Researcher: The target is a bacterial protein containing a cupin type-2 domain, and the binder is a helical minibinder of 89 residues.

Target sequence: MGSLLTDIPSTLPSEIFQDLVKTDNVRIERIISKGHSTSDSDWYDQTEHEWVLVVKGQAKILFEDGMKELHLKEGDYVNISARQRHKVSWTHPTEETIWLAVFYS

Starting design: QNEDDRLFLYFLQAAARRNPRAAQIFQQLLNAVRRQGPNSRRAHRLLQQLKQQPGNLGRLVARARAEQRRGSPEARREFERLLRELRQQ

Predicted starting complex, target first:
């Protein structure tokens, strides 16, 4: 048994990630952000599909194609297809954003 | 870009020899690159951990990454200079 809402450090100099489940076909991570964002020069481009939920807090994901930005609030999710270039353009600076990310093939 | 990527990985391999922590992070990075891709969020996080290594190691890794991203025609010369700085005392 576990909780996404416990064991959250009081200071977060960088994003923290934790593997919750890791198999050959599926990987589930908790990610904790607080004001962190992807550098302007970096774009994520990954071979796995990713379904990601904001459990708590707020964040924005910017997709390179069309420069489309999504604002995700608590309870919101999005599926990011494999090779779809994206970045985390913003996370709330004064409260923790807790993400549940599911990577699948 | 393919040559820049190879030069950067060669630099990271040299940097990993500087201490056991860097070596551990580098092995995890190679696995993430193979499984999720070199520009995956996981690979990006592991590279940030290398950049955060203390002293000149972290700073030189950050400079090498910047050179990889820039893709300069002078890339070979810049990486050779970074390797010399990494190895000098």
């Amino acid at each position: 048994m576990g909780s996404l809402l416990t064991d959250i450090p009081s200071t977060l100099p960088s994003e923290i990630f934790q593997d919750l489940v890791k198999t050959d076909n599926v990987r589930i991570e908790r990610i904790i952000s607080k004001g962190h964002s992807t550098s302007d020069s970096d774009w994520y481009d990954q071979t796995e599909h990713e379904w990601v939920l904001v459990v708590k807090g707020q964040a924005k994901i910017l997709f390179e194609d069309g420069m489309k930005e999504l604002h995700l609030k608590e309870g919101d999710y999005v599926n990011i297809s494999a090779r779809q270039r994206h970045k985390v353009s913003w996370t709330h600076p004064t409260e923790e954003t807790i993400w549940l990310a599911v990577f699948y093939s | 870009q393919n040559e820049d990527d190879r030069l950067f990985l060669y630099f990271l391999q040299a940097a990993a020899r500087r201490n056991p922590r860097a070596a551990q992070i580098f092995q995890q990075l190679l696995n993430a690159v193979r499984r999720q891709g070199p520009n995956s969020r996981r690979a990006h996080r592991l590279l940030q951990q290398l950049k955060q290594q203390p002293g000149n190691l972290g700073r030189l890794v950050a400079r090498a990454r910047a050179e990889q991203r820039r893709g300069s025609p002078e890339a070979r010369r810049e990486f050779e200079r970074l390797l010399r700085e990494l190895r000098q005392q």

What is the site like?

Modeller: The target's strands present hydrophobic Phe17 and Ile31 alongside charged Asp19, Arg27 and Glu29, and an acidic loop runs through Asp42 to Glu48. The binder meets them mainly with helix 2, helix 3 and the loop between. Every structure and outcome here is a computed prediction, with nothing measured in an experiment.

Researcher: With R35A, R42E and H44R, does the binder attach better than the starting design?

Modeller: No, it is predicted to attach less well, and has no reliable pose. Originally, the binder's Arg35 in helix 2 makes a backbone hydrogen bond with the target's Thr47. In helix 3, Arg42 forms salt bridges with the target's Asp19 and Glu29, and His44 hydrogen-bonds to its Asp42. Glutamate at 42 could repel those acidic partners, but the three edits cannot be separated.

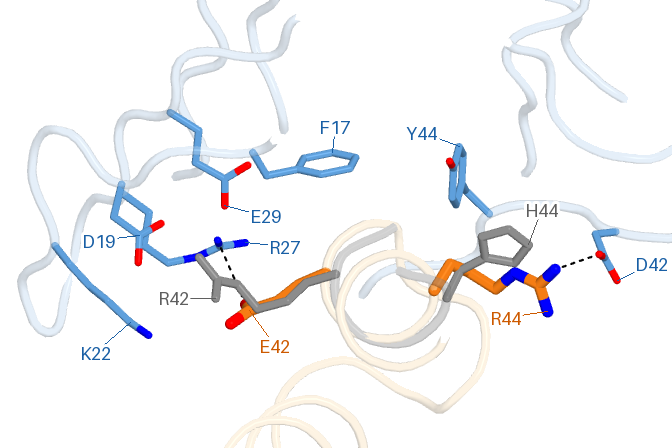
R42E and H44R near the target's Asp19, Glu29 and Asp42, with old side chains gray, new ones orange and target residues blue. In every panel, a dashed line is a polar contact in that particular model; the text follows the consensus of the predictions, so the two can differ.

Researcher: How does a design with R42Q and H44R fare?

Modeller: It fares worse in the prediction, again without a dependable pose. Neutral glutamine cannot keep Arg42's salt bridges, and arginine replaces a histidine ring that rests on the target's Tyr44. Either might matter.

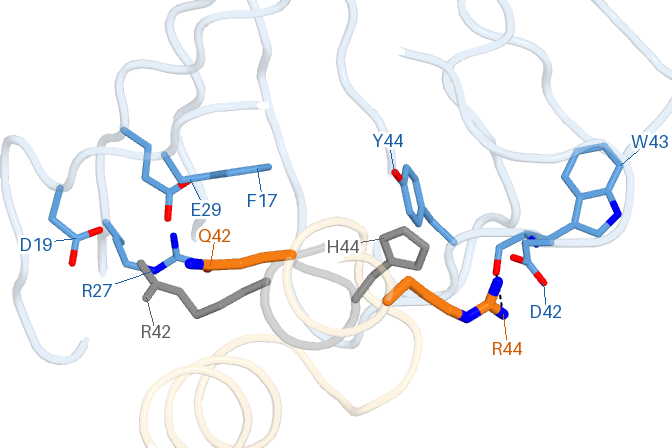
R42Q and H44R with the target's Asp19, Glu29, Asp42 and Tyr44.

Researcher: Would R42K alone bind better or worse?

Modeller: Worse than the starting design, as modelled, with its placement uncertain. Lysine keeps the positive charge, so charge alone seems insufficient in this setting. Arg42 also lies against the target's Phe17, and its reach or shape may help here.

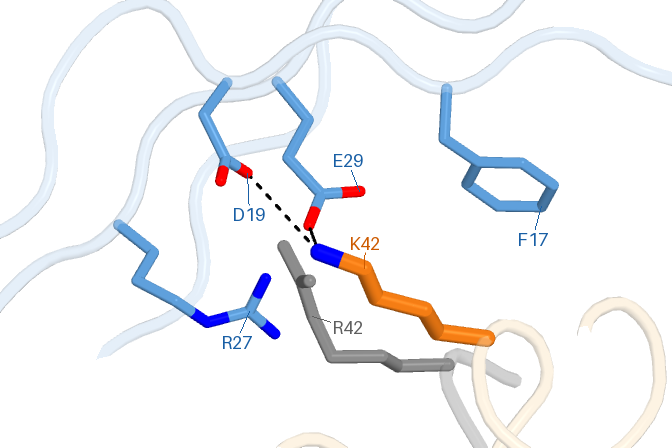
R42K beside the target's Phe17, Asp19, Arg27 and Glu29.

Researcher: Do R35Y and R69M undermine what the starting design does well?

Modeller: Yes, predicted binding worsens and no clear pose emerges. The binder's Arg69, in helix 4, forms a salt bridge with the target's Asp42 and a hydrogen bond to its Ser41 backbone. Methionine's side chain offers neither, though the tyrosine at 35 could also be responsible.

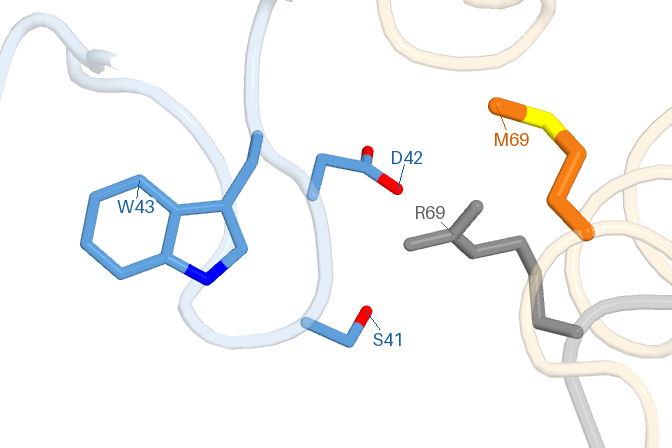
R69M, laid onto the earlier design's pose, near the target's Ser41, Asp42 and Trp43.

Researcher: Should I worry about S40A?

Modeller: Yes, binding is predicted to worsen, and the pose becomes unreliable. The binder's Ser40 sits just before helix 3, against the target's Gln46. A serine there can cap a helix, so removing its hydroxyl may unsettle the local structure, though the contacts do not establish that.

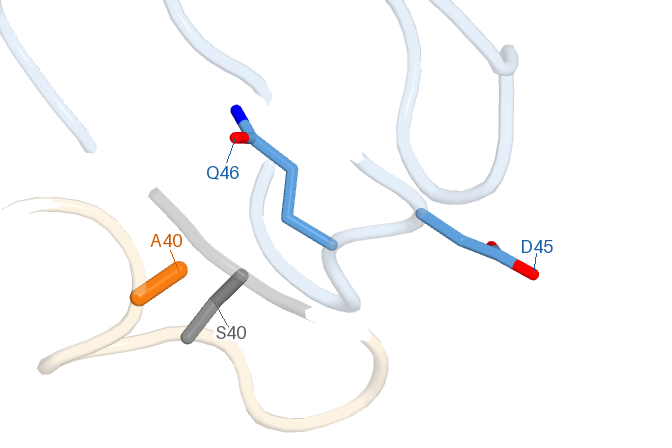
S40A next to the target's Asp45 and Gln46.

Researcher: Is a design with R42P, Q52R and R87Q a stronger binder?

Modeller: No, it is computed to be weaker, with no settled pose. The binder's Gln52 in helix 3 only grazes the target's Ser14, and Arg87 in helix 5 has no consistent contact. Proline gives up Arg42's salt bridges and may distort the helix, making it a plausible but unproven cause.

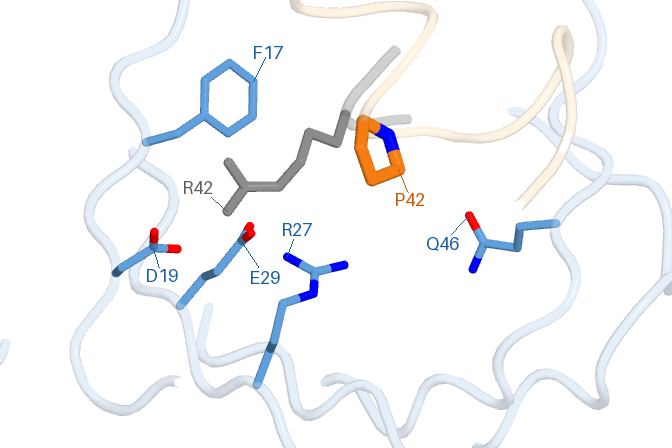
R42P with the target's Phe17, Asp19, Arg27 and Glu29.

Researcher: After N39D and R42Y, does the binder attach better?

Modeller: No, it is expected to attach less well and cannot be placed reliably. The binder's loop residue Asn39 pairs backbone to backbone with the target's Asp45, so aspartate would put two negative charges together. Tyrosine also removes the positive charge at 42. Both could contribute.

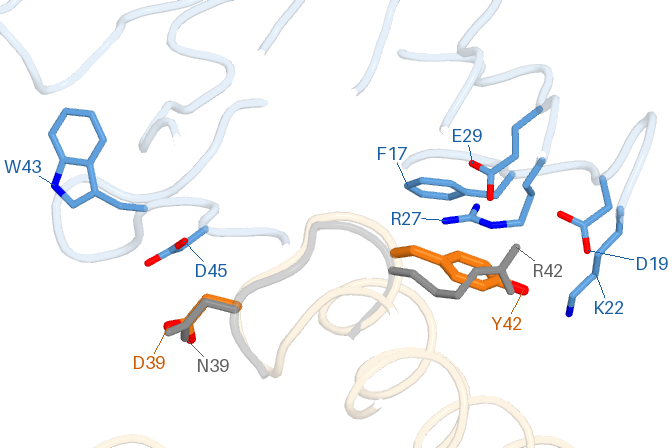
N39D and R42Y near the target's Phe17, Asp19, Glu29 and Asp45.

Researcher: How does R45A fare against the starting design?

Modeller: It fares better in the prediction and becomes the best design so far. Arg45, in the binder's helix 3, lies against the target's Phe17 and Ile31 and forms a salt bridge with Glu29. Alanine keeps only the Phe17 contact, but the binder's Arg41 now also reaches the target's Phe17 and Val88. I infer that the smaller residue makes room for its neighbour. The gain comes despite Asn39 losing its packing, Arg69 losing its hydrogen bond, and Arg35 approaching the target's like-charged Arg27.

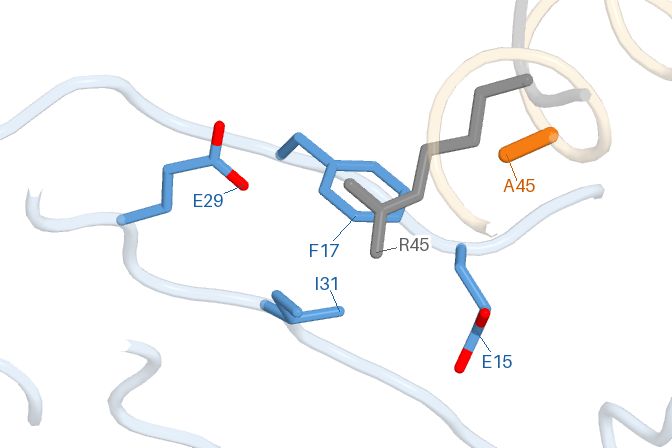
R45A among the target's Glu15, Phe17, Glu29 and Ile31.

Researcher: Would adding Q52R make it bind better or worse?

Modeller: Neither; predicted binding is about the same, so the edit is not kept. The binder's Gln52 here just brushes the target's Pro13, while arginine rests on it and hydrogen-bonds to its backbone. Such contacts at the edge of the site may be worth little.

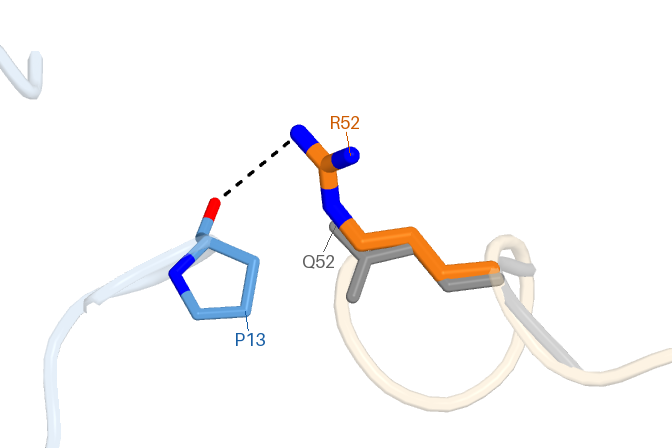
Q52R beside the target's Pro13.

Researcher: Does G37Y undermine the best design so far?

Modeller: Yes, it is predicted to bind far worse, with no trustworthy pose. Gly37, in the binder's loop, hardly meets the target's Thr47. Tyrosine may be too bulky there, or the turn may need a backbone shape that favors glycine.

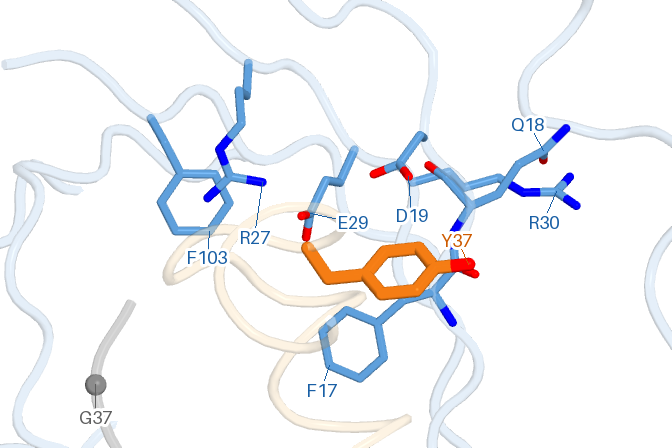
G37Y, laid onto the earlier design's pose, near the target's Phe17, Asp19, Arg27 and Phe103.

Researcher: Should I worry about N39L with H44Y?

Modeller: No, they should enhance predicted binding, and both are carried forward. Leu39 keeps the backbone bond to the target's Asp45 and restores packing against it. The binder's new Tyr44 gives up histidine's hydrogen bond to the target's Asp42, but still lies against Asp42 and the target's own Tyr44, adding contact with Thr38 and a hydrogen bond to the Ser39 backbone. The binder's Ala45 also gains a backbone bond to the target's Ser14 and contact with Glu15. A closer fit probably helps, though neither edit can take the credit alone.

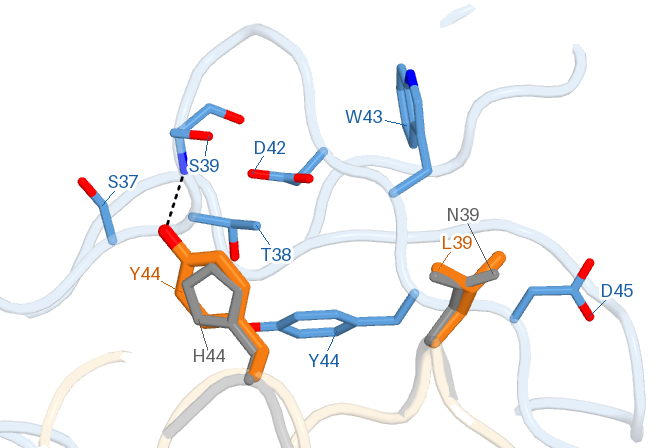
N39L and H44Y with the target's Thr38, Ser39, Asp42, Tyr44 and Asp45.

Researcher: Is a design adding R42K, E67L and S72G a stronger binder?

Modeller: Yes, far stronger as modelled, and it is now the best design so far. The binder's Lys42 retains arginine's salt bridges to the target's Asp19 and Glu29 and its contact with Phe17, and adds packing against Glu29. Neither position 67 in helix 4 nor 72 in the following loop contacts the target consistently, before or after. These small contact changes do not explain so large a gain. Since R42K alone hurt the starting design, its effect may depend on the surrounding sequence, or the other two edits may supply the benefit.

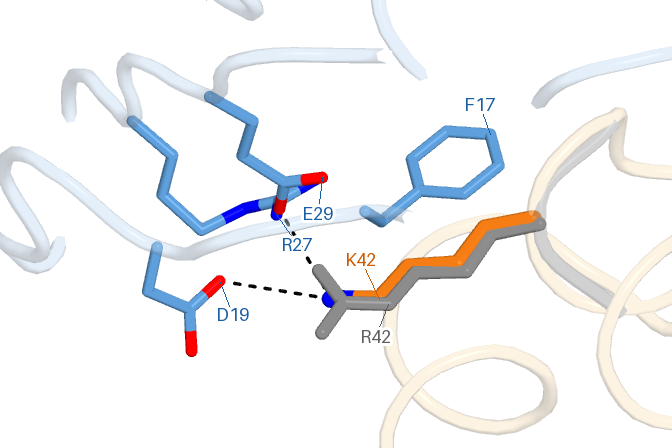
R42K among the target's Phe17, Asp19, Arg27 and Glu29.

Researcher: With L39R, R41E and Y44D, does the binder attach better?

Modeller: No, it is predicted to attach far less well, and no firm pose remains. Arg41, in the binder's helix 3, forms a salt bridge with the target's Glu15 and nestles against Phe17, Ile31, Tyr44, Val88 and Trp99. Reversing its charge and replacing the tyrosine at 44 with aspartate brings two acids to an acidic surface. Repulsion is plausible, but Leu39's packing may be lost too.

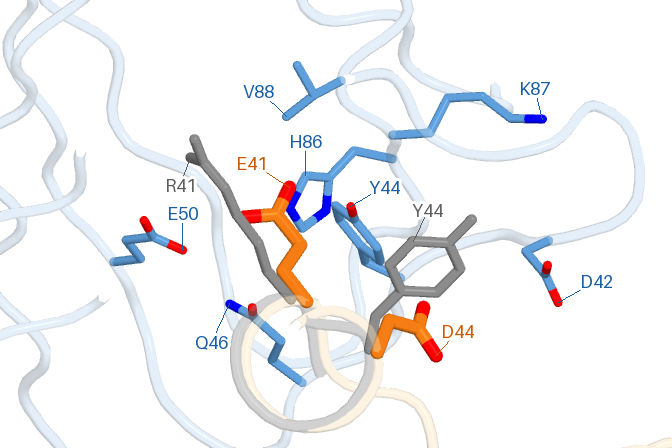
R41E and Y44D, laid onto the earlier design's pose, near the target's Asp42, Tyr44, Glu50 and Val88.

Researcher: How do S40Q and K42I fare against the best design so far?

Modeller: Far worse in the prediction, with no convincing pose. Isoleucine cannot form Lys42's salt bridges, and glutamine replaces the small serine against the target's Gln46. S40A also did poorly, so either edit could be harmful.

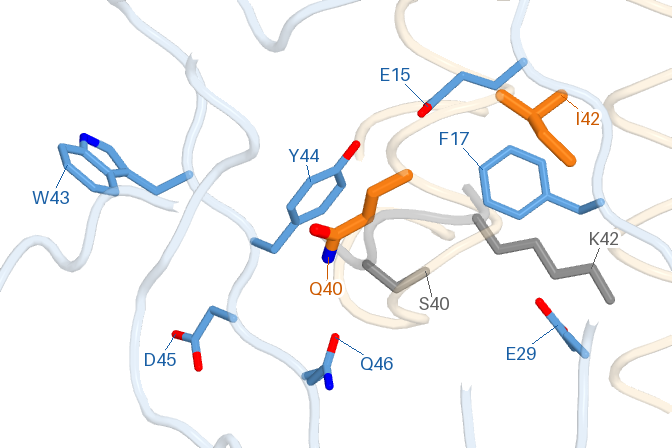
S40Q and K42I with the target's Phe17, Glu29, Asp45 and Gln46.

Researcher: Would Y44K bind better or worse?

Modeller: Far worse, according to the prediction. Lysine keeps contact with the target's Tyr44 but loses Thr38, Asp42 and the hydrogen bond to Ser39. The binder's Ala45 also loses its bond to the target's Ser14, though Gln48 now touches that serine. Despite the nearby acid, this position seems to prefer a ring to a flexible positive chain.

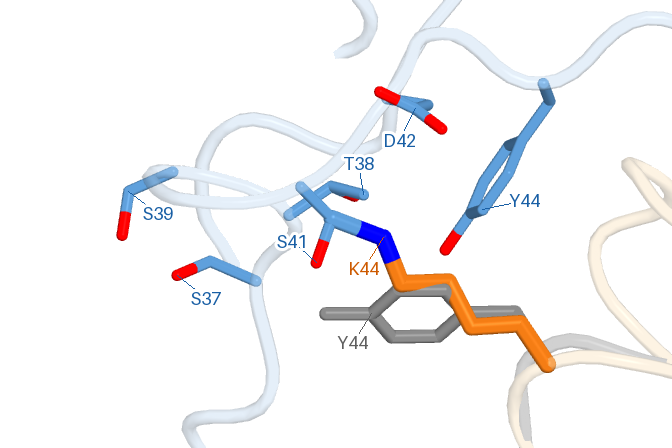
Y44K near the target's Thr38, Ser39, Asp42 and Tyr44.

Researcher: Do R41H and Y44D undermine the best design so far?

Modeller: Yes, computed binding is far worse. The binder's His41 has a hydrogen bond to the target's Glu15 in place of the salt bridge, and no longer reaches Ile31, Val88 or Trp99. Aspartate at 44 touches only the target's Tyr44. The binder's Gln36, Ser40 and Ala45 lose contacts too, suggesting that the shorter side chains together loosen the wider interface.

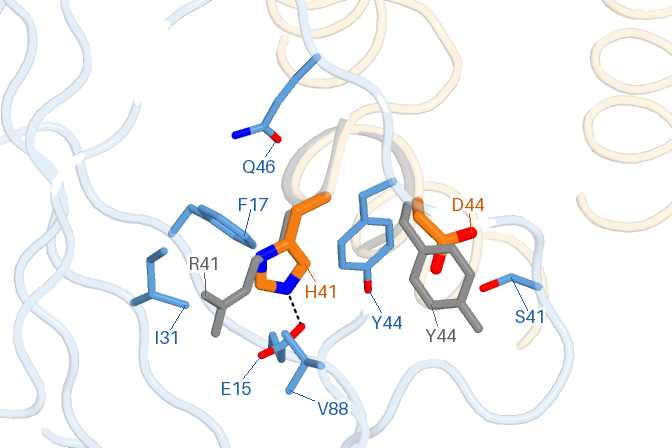
R41H and Y44D with the target's Glu15, Phe17, Ile31, Tyr44 and Val88.

Researcher: Which design is best overall?

Modeller: The one carrying N39L, R42K, H44Y, R45A, E67L and S72G. It is predicted to bind far better than the start, with a confidently modelled interface.

Final design: QNEDDRLFLYFLQAAARRNPRAAQIFQQLLNAVRRQGPLSRKAYALLQQLKQQPGNLGRLVARARALQRRGGPEARREFERLLRELRQQ

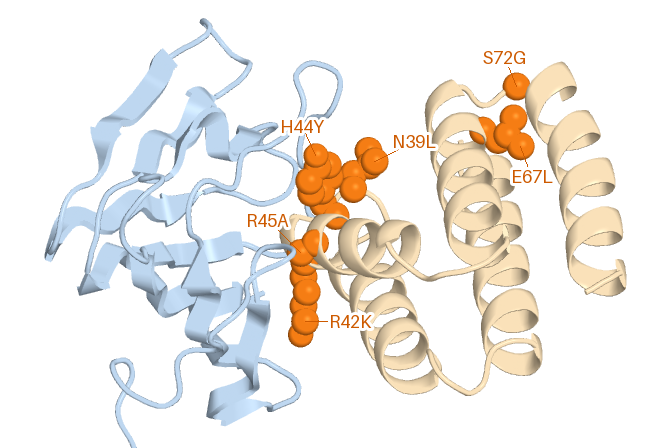
The whole final complex, with the target pale blue, the binder pale orange and side chains that differ from the start as orange spheres.

Researcher: What does this target want from a binder?

Modeller: The predictions favor a long positive side chain at binder position 41, reaching the target's Glu15 and the hydrophobic patch around Phe17, with a small alanine nearby at 45. They favor another positive residue at 42 for the target's Asp19 and Glu29, though the choice of lysine or arginine may depend on context, and tyrosine at 44 against the target's loop. The binder's Arg35, Gln36 and Leu39 make backbone bonds to the target's Thr47 and Asp45, while its Arg69 pairs with the target's Asp42. Gly37 and Ser40 are best left alone. The predictions argue against lysine at 44 and, less directly because those edits come in combinations, against shortening Arg41, removing the positive charge at 42, or facing this acidic site with more acids.